The target is glutaredoxin from Halothiobacillus.

Target sequence: MSEQTGSSSDTSSDVPIVEVYLSAFCPYCHFAKRLLKEQGLEFSTISVDFHSDRRAEMEQRSGRETVPQIFIGQTHVGGYDDLSALVSSGKLPALLEKERTRPHIQPNVQPDVHE

Starting antibody Fv, numbered sequentially along each chain: VH: QVQLQQSGAELVKPGASVKLSCKASGYTSTNYTFYWVKQRPGQGLEWIGEIYLYNGNTNFNEKFKSKATLTVDKSSSTAYMQLSSLTSEDSAVYYCTRLYGSLYWGQGTLVTVSA VL: DIQMTQSPASLSVSVGETVTITCRASENIDNALAWYQQKQGKSPQLLVYAASKLLDGVPSRFSGSGSGTQYSLKINSLQSEDFGSYYCQHSILTPWTFGGGTKLEIK

The predicted pose of the binder on its target:
Amino acid sequence: MSEQTGSSSDTSSDVPIVEVYLSAFCPYCHFAKRLLKEQGLEFSTISVDFHSDRRAEMEQRSGRETVPQIFIGQTHVGGYDDLSALVSSGKLPALLEKERTRPHIQPNVQPDVHE
Amino acid sequence: QVQLQQSGAELVKPGASVKLSCKASGYTSTNYTFYWVKQRPGQGLEWIGEIYLYNGNTNFNEKFKSKATLTVDKSSSTAYMQLSSLTSEDSAVYYCTRLYGSLYWGQGTLVTVSA
Amino acid sequence: DIQMTQSPASLSVSVGETVTITCRASENIDNALAWYQQKQGKSPQLLVYAASKLLDGVPSRFSGSGSGTQYSLKINSLQSEDFGSYYCQHSILTPWTFGGGTKLEIK
Repeated sequence: MSEQTGSSSDTSSDVPIVEVYLSAFCPYCHFAKRLLKEQGLEFSTISVDFHSDRRAEMEQRSGRETVPQIFIGQTHVGGYDDLSALVSSGKLPALLEKERTRPHIQPNVQPDVHE
Repeated sequence: QVQLQQSGAELVKPGASVKLSCKASGYTSTNYTFYWVKQRPGQGLEWIGEIYLYNGNTNFNEKFKSKATLTVDKSSSTAYMQLSSLTSEDSAVYYCTRLYGSLYWGQGTLVTVSA
Repeated sequence: DIQMTQSPASLSVSVGETVTITCRASENIDNALAWYQQKQGKSPQLLVYAASKLLDGVPSRFSGSGSGTQYSLKINSLQSEDFGSYYCQHSILTPWTFGGGTKLEIK
């Protein structure tokens, strides 16, 4: 291939960014993380514990007050039940492909941990 | 200031029931998760169960599922735990907690079951 | 249910010493681990959450560490106000079980 696509730093950019707003005191948040790992997805976590700005951001982005809230690229998937339904319906690959071709839009606050 | 005020000490007879209360004040959020913890004198802490204010769903430690009933009153921001069929093993301090962005503990309610 | 094995059950130590308290979970809890301090006659107070995150206002002499099934709370240069009982608790799955506790006493 003669086209220069040449940034080796972009190797992992073939998958959309996955973000999870969560709490350490939240069983469904663990279920969501486990399910994402089972699908082979890397994700960043944004803890809302003791961070009112992060909770406000989650509420603004999702329209929801509960954790977890999961974003794949620009798509708000929802909470654990929504992620579980997405996986069991077989629609996750189509969403990943759709979001792979879209620009990433970062949240205002920094993620805590990439997993 | 967020505060959790628990009801006063209870002295009850075996076989009776008691209803403990936990009132949240100083906060206006509509979504609370309350959970309850038992501590017998000189012993550790046991998680009893939780109630989601948002939808009224409960999760219990199986040990307490037939012992405790959890309810909530949104209009007064008050969580309730009813303990039934009391025995001396139920003599303990009972704490409520509230989890929403921060973790708060009530002052505890002493329940003494005495014939 | 996930069991939390906390050790030691008690310690008698002097001000200025360094203390380490450990918790072992019966299965992976993925850093969903909190540490509490309880003074006699009072409710528990959160010190550390998510295994290693220190709650604002908790002195920096406290630190949490660990992963998987093995976790520790360390207190450097113990102060007189640090005596009391300490508990770990996981929050990965319900029920959220506590460790058996560690009573930290003045020598």

Every structure here is computed, and every binding outcome is inferred from those models rather than measured.

## Candidate 1

What do heavy N31F and light W96F do together? The candidate ranks far worse than the start, which remains the baseline. Heavy N31 hydrogen-bonds to target E65, and light W96 lies against target F25 and P27. Phenylalanine cannot make that bond, but with no reliable pose afterward, neither substitution can be singled out.

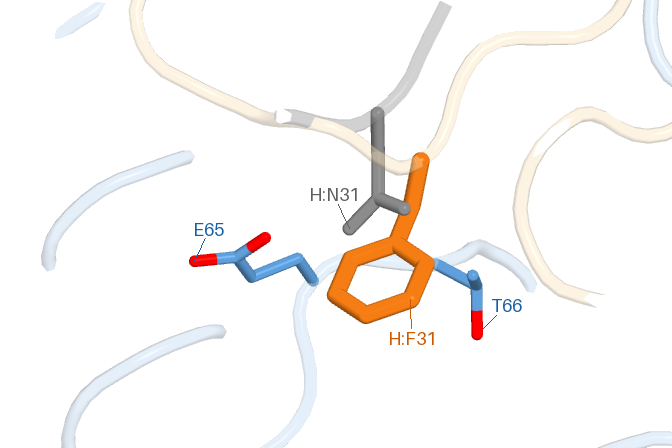
Heavy N31F near target E65 and T66, with old side chains gray, new ones orange and target residues blue. Dashes in these pictures mark polar contacts in a single prediction; a bond that most other predictions lack is treated as absent in the text.

## Candidate 2

How do heavy G101A and light Y49H fare? They are predicted to bind far more weakly and are dropped. Heavy G101 makes a backbone-to-backbone hydrogen bond with target F50, while light Y49 rests on target F25, D49 and F50. The variant cannot be placed with confidence. An added methyl may crowd the backbone, or histidine may cover the aromatic patch poorly.

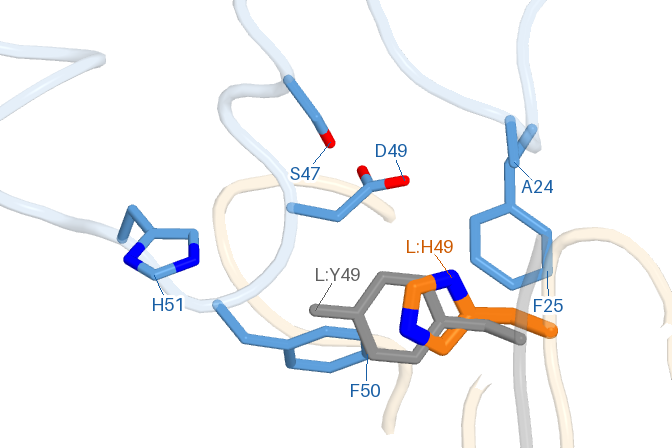
Light Y49H beside target F25, D49 and F50.

## Candidate 3

What follows from light I92V, L93N and T94Y, all in CDR-L3? The candidate ranks higher and becomes the baseline. Light 92 and 93 keep their contacts with target H30 and F31. Where threonine only grazed target P27, tyrosine packs against P27 and Y28. Its broad ring plausibly helps, though it is not tested alone.

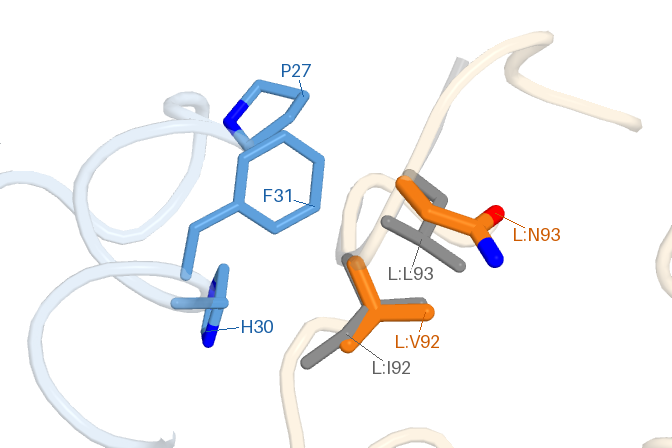
Light I92V and L93N near target P27, H30 and F31.

## Candidate 4

Where do heavy Y54S and L99N lead? This pair scores above the baseline and is carried forward. Heavy 54 has no lasting target contact either way, and heavy 99 goes from packing on target F25 to brushing it. The contacts do not explain the gain.

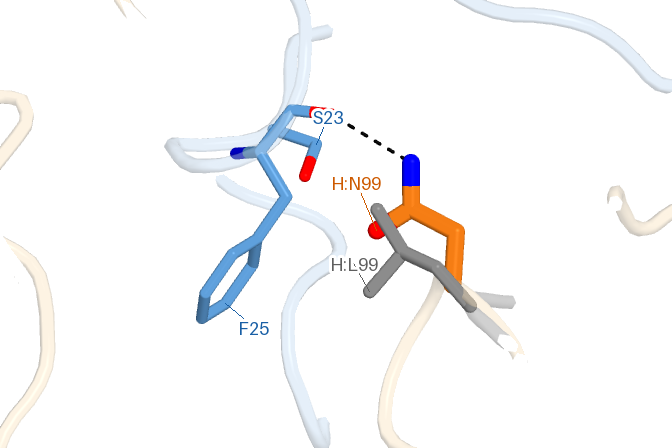
Heavy L99N near target S23 and F25.

## Candidate 5

What is the effect of light D30P with S91G? The candidate is expected to be a far weaker binder, so the baseline stands. Light D30 only skims target H30 and K33, but light S91 packs on target F25 and hydrogen-bonds to the A24 backbone. No dependable pose remains. Removing the serine side chain may matter, as may proline's constraint on CDR-L1.

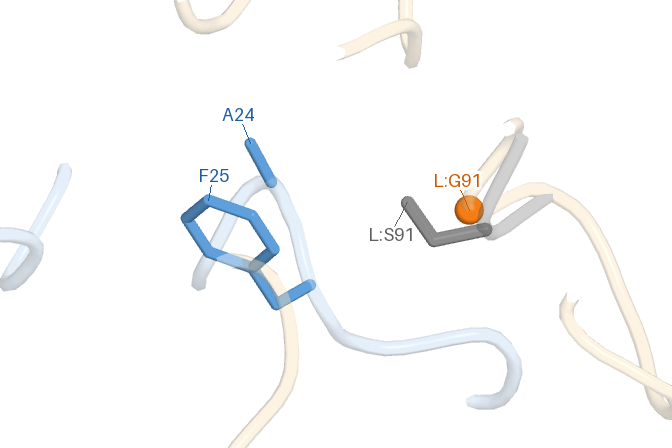
Light S91G near target A24 and F25, laid onto the earlier design's pose.

## Candidate 6

And light W96K alone? It is predicted to bind more tightly and joins the baseline. Tryptophan packed on target F25 and P27. Lysine keeps the P27 contact and hydrogen-bonds to the F25 backbone, while light S91 loses its bond to target A24. A slimmer, flexible side chain may fit this spot better.

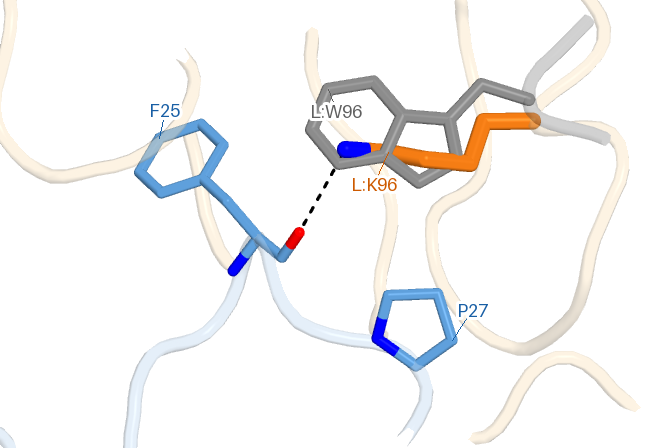
Light W96K beside target F25 and P27.

## Candidate 7

What does heavy L103A do in CDR-H3? It ranks about level and is not kept. Alanine packs on target F50 as leucine did, suggesting that the extra carbons add little.

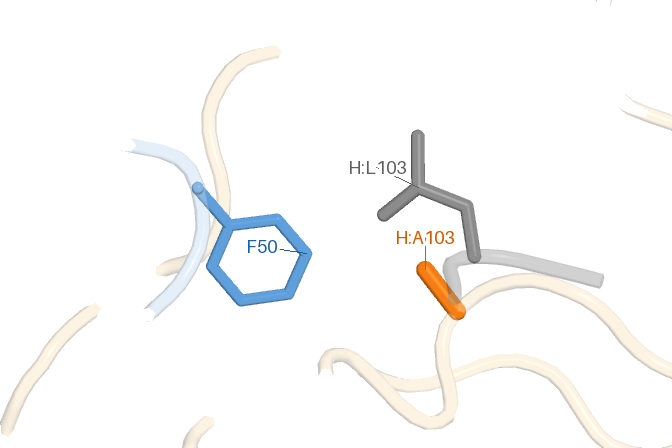
Heavy L103A beside target F50.

## Candidate 8

What if heavy L103A comes with heavy N31G, Y100Q and S102G? The candidate ranks better, and all four enter the baseline. Heavy 31 leaves target E65 and T66 for a backbone hydrogen bond to R55. Heavy Y100 packed on target S23, V48, R55 and V67, whereas glutamine packs on C26 and bonds to R55 through the backbone.

Heavy 102, previously without steady contact, gains a backbone bond to target D49, as does heavy G101. Heavy 103 moves from target F50 to F25, heavy N99 also packs on F25, and heavy S29 bonds to target E59. Smaller side chains probably let the loops settle closer, although the credit cannot be divided.

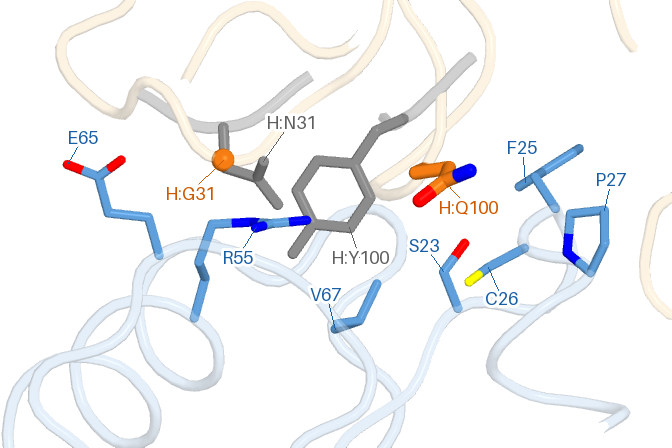
Heavy Y100Q and N31G near target C26, R55, E65 and V67.

## Candidate 9

How do heavy S54G, heavy N99L and light V92I compare? They score below the baseline and are set aside. Heavy 54 stays marginal near target E65, light 92 still meets target H30, and heavy 99 loosens from target F25. New contacts form with target F50 and A24, but heavy S29, Y52 and Q100 lose target E59, T66 and C26. Those indirect losses may outweigh the gains.

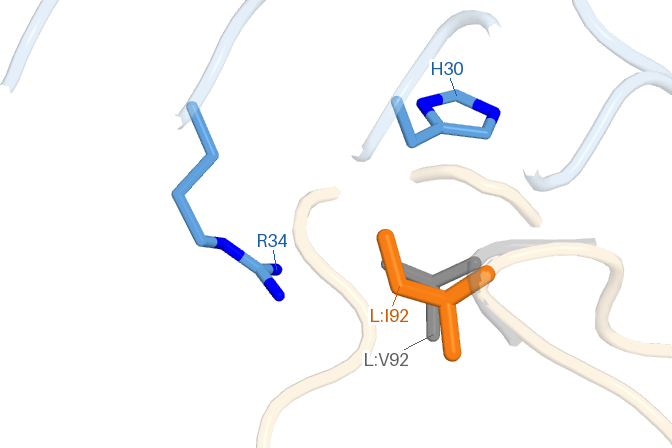
Light V92I near target H30 and R34.

## Candidate 10

What happens with serine at two heavy positions, G31S and A103S? The candidate ranks lower, leaving the baseline unchanged. Heavy 31 trades its backbone bond to target R55 for packing on E65, and heavy 103 leaves target F25 to graze F50. The contacts with target E59, T66 and C26 again disappear. Even small additions seem able to unsettle these loops.

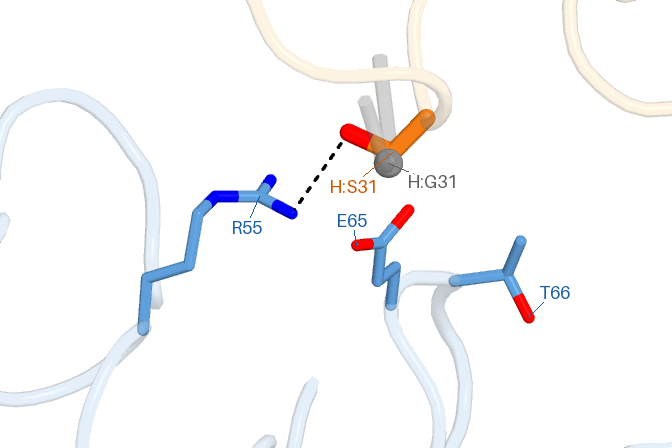
Heavy G31S near target R55, E65 and T66.

## Candidate 11

What comes of heavy Y32F, Y52V and G101Q with light Y49L? The set is predicted to bind more weakly and is not adopted. Heavy 32 loses its faint touch on target R55, and heavy 52 mostly withdraws from target T66. Light L49 still covers target F25 and F50, adding D49. Heavy Q101 lacks glycine's backbone bonds to target D49 and F50, and heavy G31 and Q100 lose theirs to R55. This broken network is a likely cause.

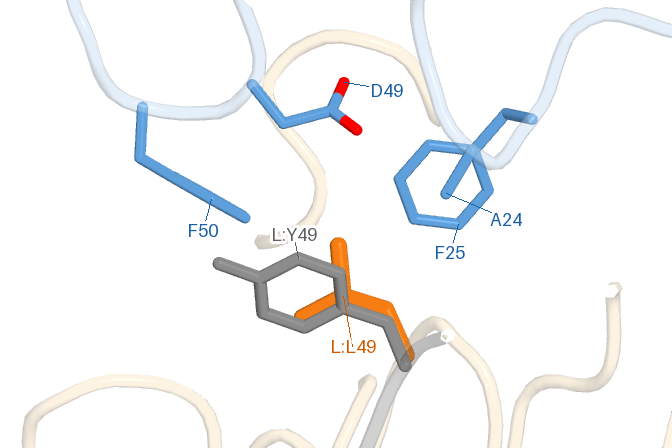
Light Y49L beside target F25, D49 and F50.

## Candidate 12

What about heavy Q100I and G102W plus light A32H? The candidate ranks far lower and is discarded. Light 32 exchanges packing on target H30 for a bond to the A24 backbone. The pose shifts, and heavy 100 and 102 give up target C26, R55 and D49 with no steady replacement. Tryptophan may be too large where glycine sat close.

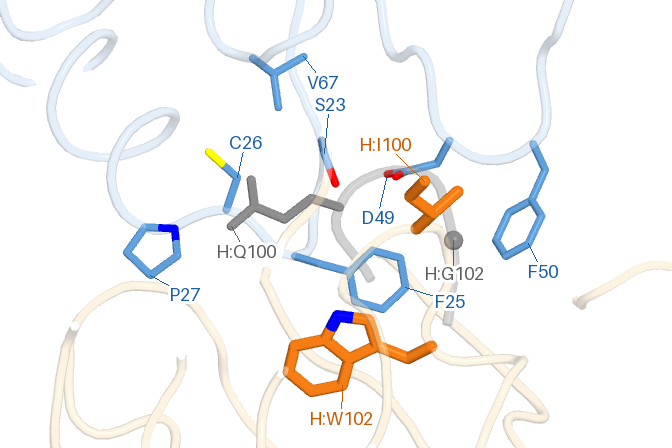
Heavy Q100I and G102W near target C26, D49 and F50.

## Candidate 13

How does the design respond to heavy G101R with light L55E and V92S? It scores far below the baseline, which is retained. The original residues supply backbone bonds to target D49 and F50, packing on F50, and packing on H30, respectively. The variant's placement is uncertain, but arginine could crowd CDR-H3, and glutamate is a poor partner for a phenyl ring.

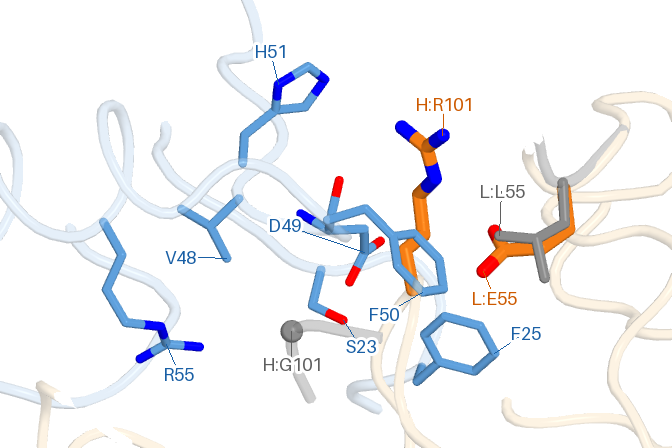
Heavy G101R and light L55E near target D49 and F50, laid onto the earlier design's pose.

## Candidate 14

What does light K96M change? Predicted binding is about the same, and lysine stays. Methionine keeps the packing on target P27 but loses the bond to the F25 backbone. Light S91 regains its bond to target A24, while heavy N99 loses F25. Flexible shape therefore seems more important here than charge.

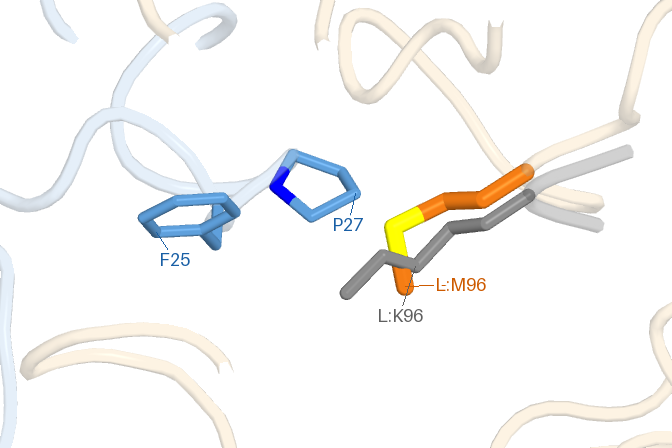
Light K96M beside target F25 and P27.

## Candidate 15

How do heavy Y32G, N99E and Q100Y perform with light Y94R? The candidate is expected to be a much weaker binder and goes no further. Heavy 32 brushes target E65 instead of R55, and heavy 99 keeps target F25. Heavy Y100 leaves target C26, packs on R55 and E65, and bonds to E59 and the E65 backbone. However, heavy G31 and G101 lose backbone bonds to target R55 and D49, and light R94 keeps target P27 but not Y28. The new bonds apparently do not compensate.

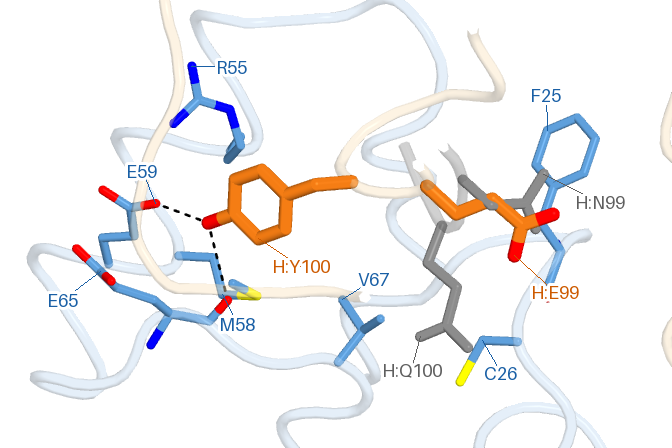
Heavy Q100Y and N99E near target F25, R55, E59 and E65.

## Candidate 16

What results from heavy G102V and Y104W with light Y94T? They rank far worse and are left out. In the baseline these positions provide a backbone bond to target D49, packing on F50, and packing on P27 and Y28. No trustworthy pose emerges. Crowding in CDR-H3 and the loss of the light-chain ring are both plausible reasons.

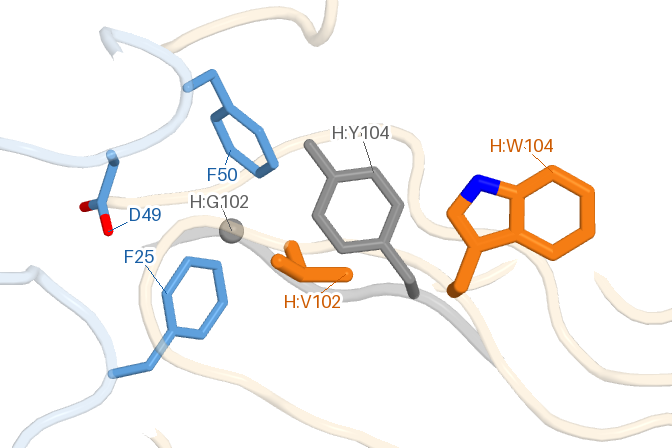
Heavy G102V and Y104W near target F25, D49 and F50.

## What the predictions favor

The best design is candidate 8, which includes the substitutions of candidates 3, 4 and 6. It ranks far above the start and has a confidently modelled interface.

Final sequence: VH: QVQLQQSGAELVKPGASVKLSCKASGYTSTGYTFYWVKQRPGQGLEWIGEIYLSNGNTNFNEKFKSKATLTVDKSSSTAYMQLSSLTSEDSAVYYCTRNQGGAYWGQGTLVTVSA VL: DIQMTQSPASLSVSVGETVTITCRASENIDNALAWYQQKQGKSPQLLVYAASKLLDGVPSRFSGSGSGTQYSLKINSLQSEDFGSYYCQHSVNYPKTFGGGTKLEIK

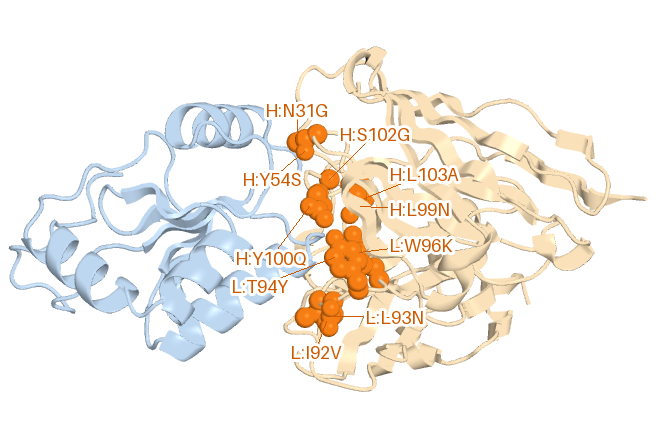
The final complex, target pale blue and binder pale orange, with side chains that differ from the start as orange spheres.

The predictions favor covering target F25 and F50 with nonpolar and aromatic side chains: light L46, Y49 and L55 and heavy A103 and Y104, supported by heavy N99 and light S91. Target P27 and Y28 appear to suit a ring at light 94, with flexible lysine or methionine at light 96 against P27. Light A32, V92 and N93 cover target H30 and F31. At the edges, heavy S29 bonds to target E59, and heavy K74 and light D30 form salt bridges with target E65 and R34.

Around target D49, F50 and R55, the models favor close backbone hydrogen bonding, with glycine at heavy 31, 101 and 102 and glutamine at heavy 100. They argue against enlarging those glycines or giving up light Y94, though every such test includes other substitutions.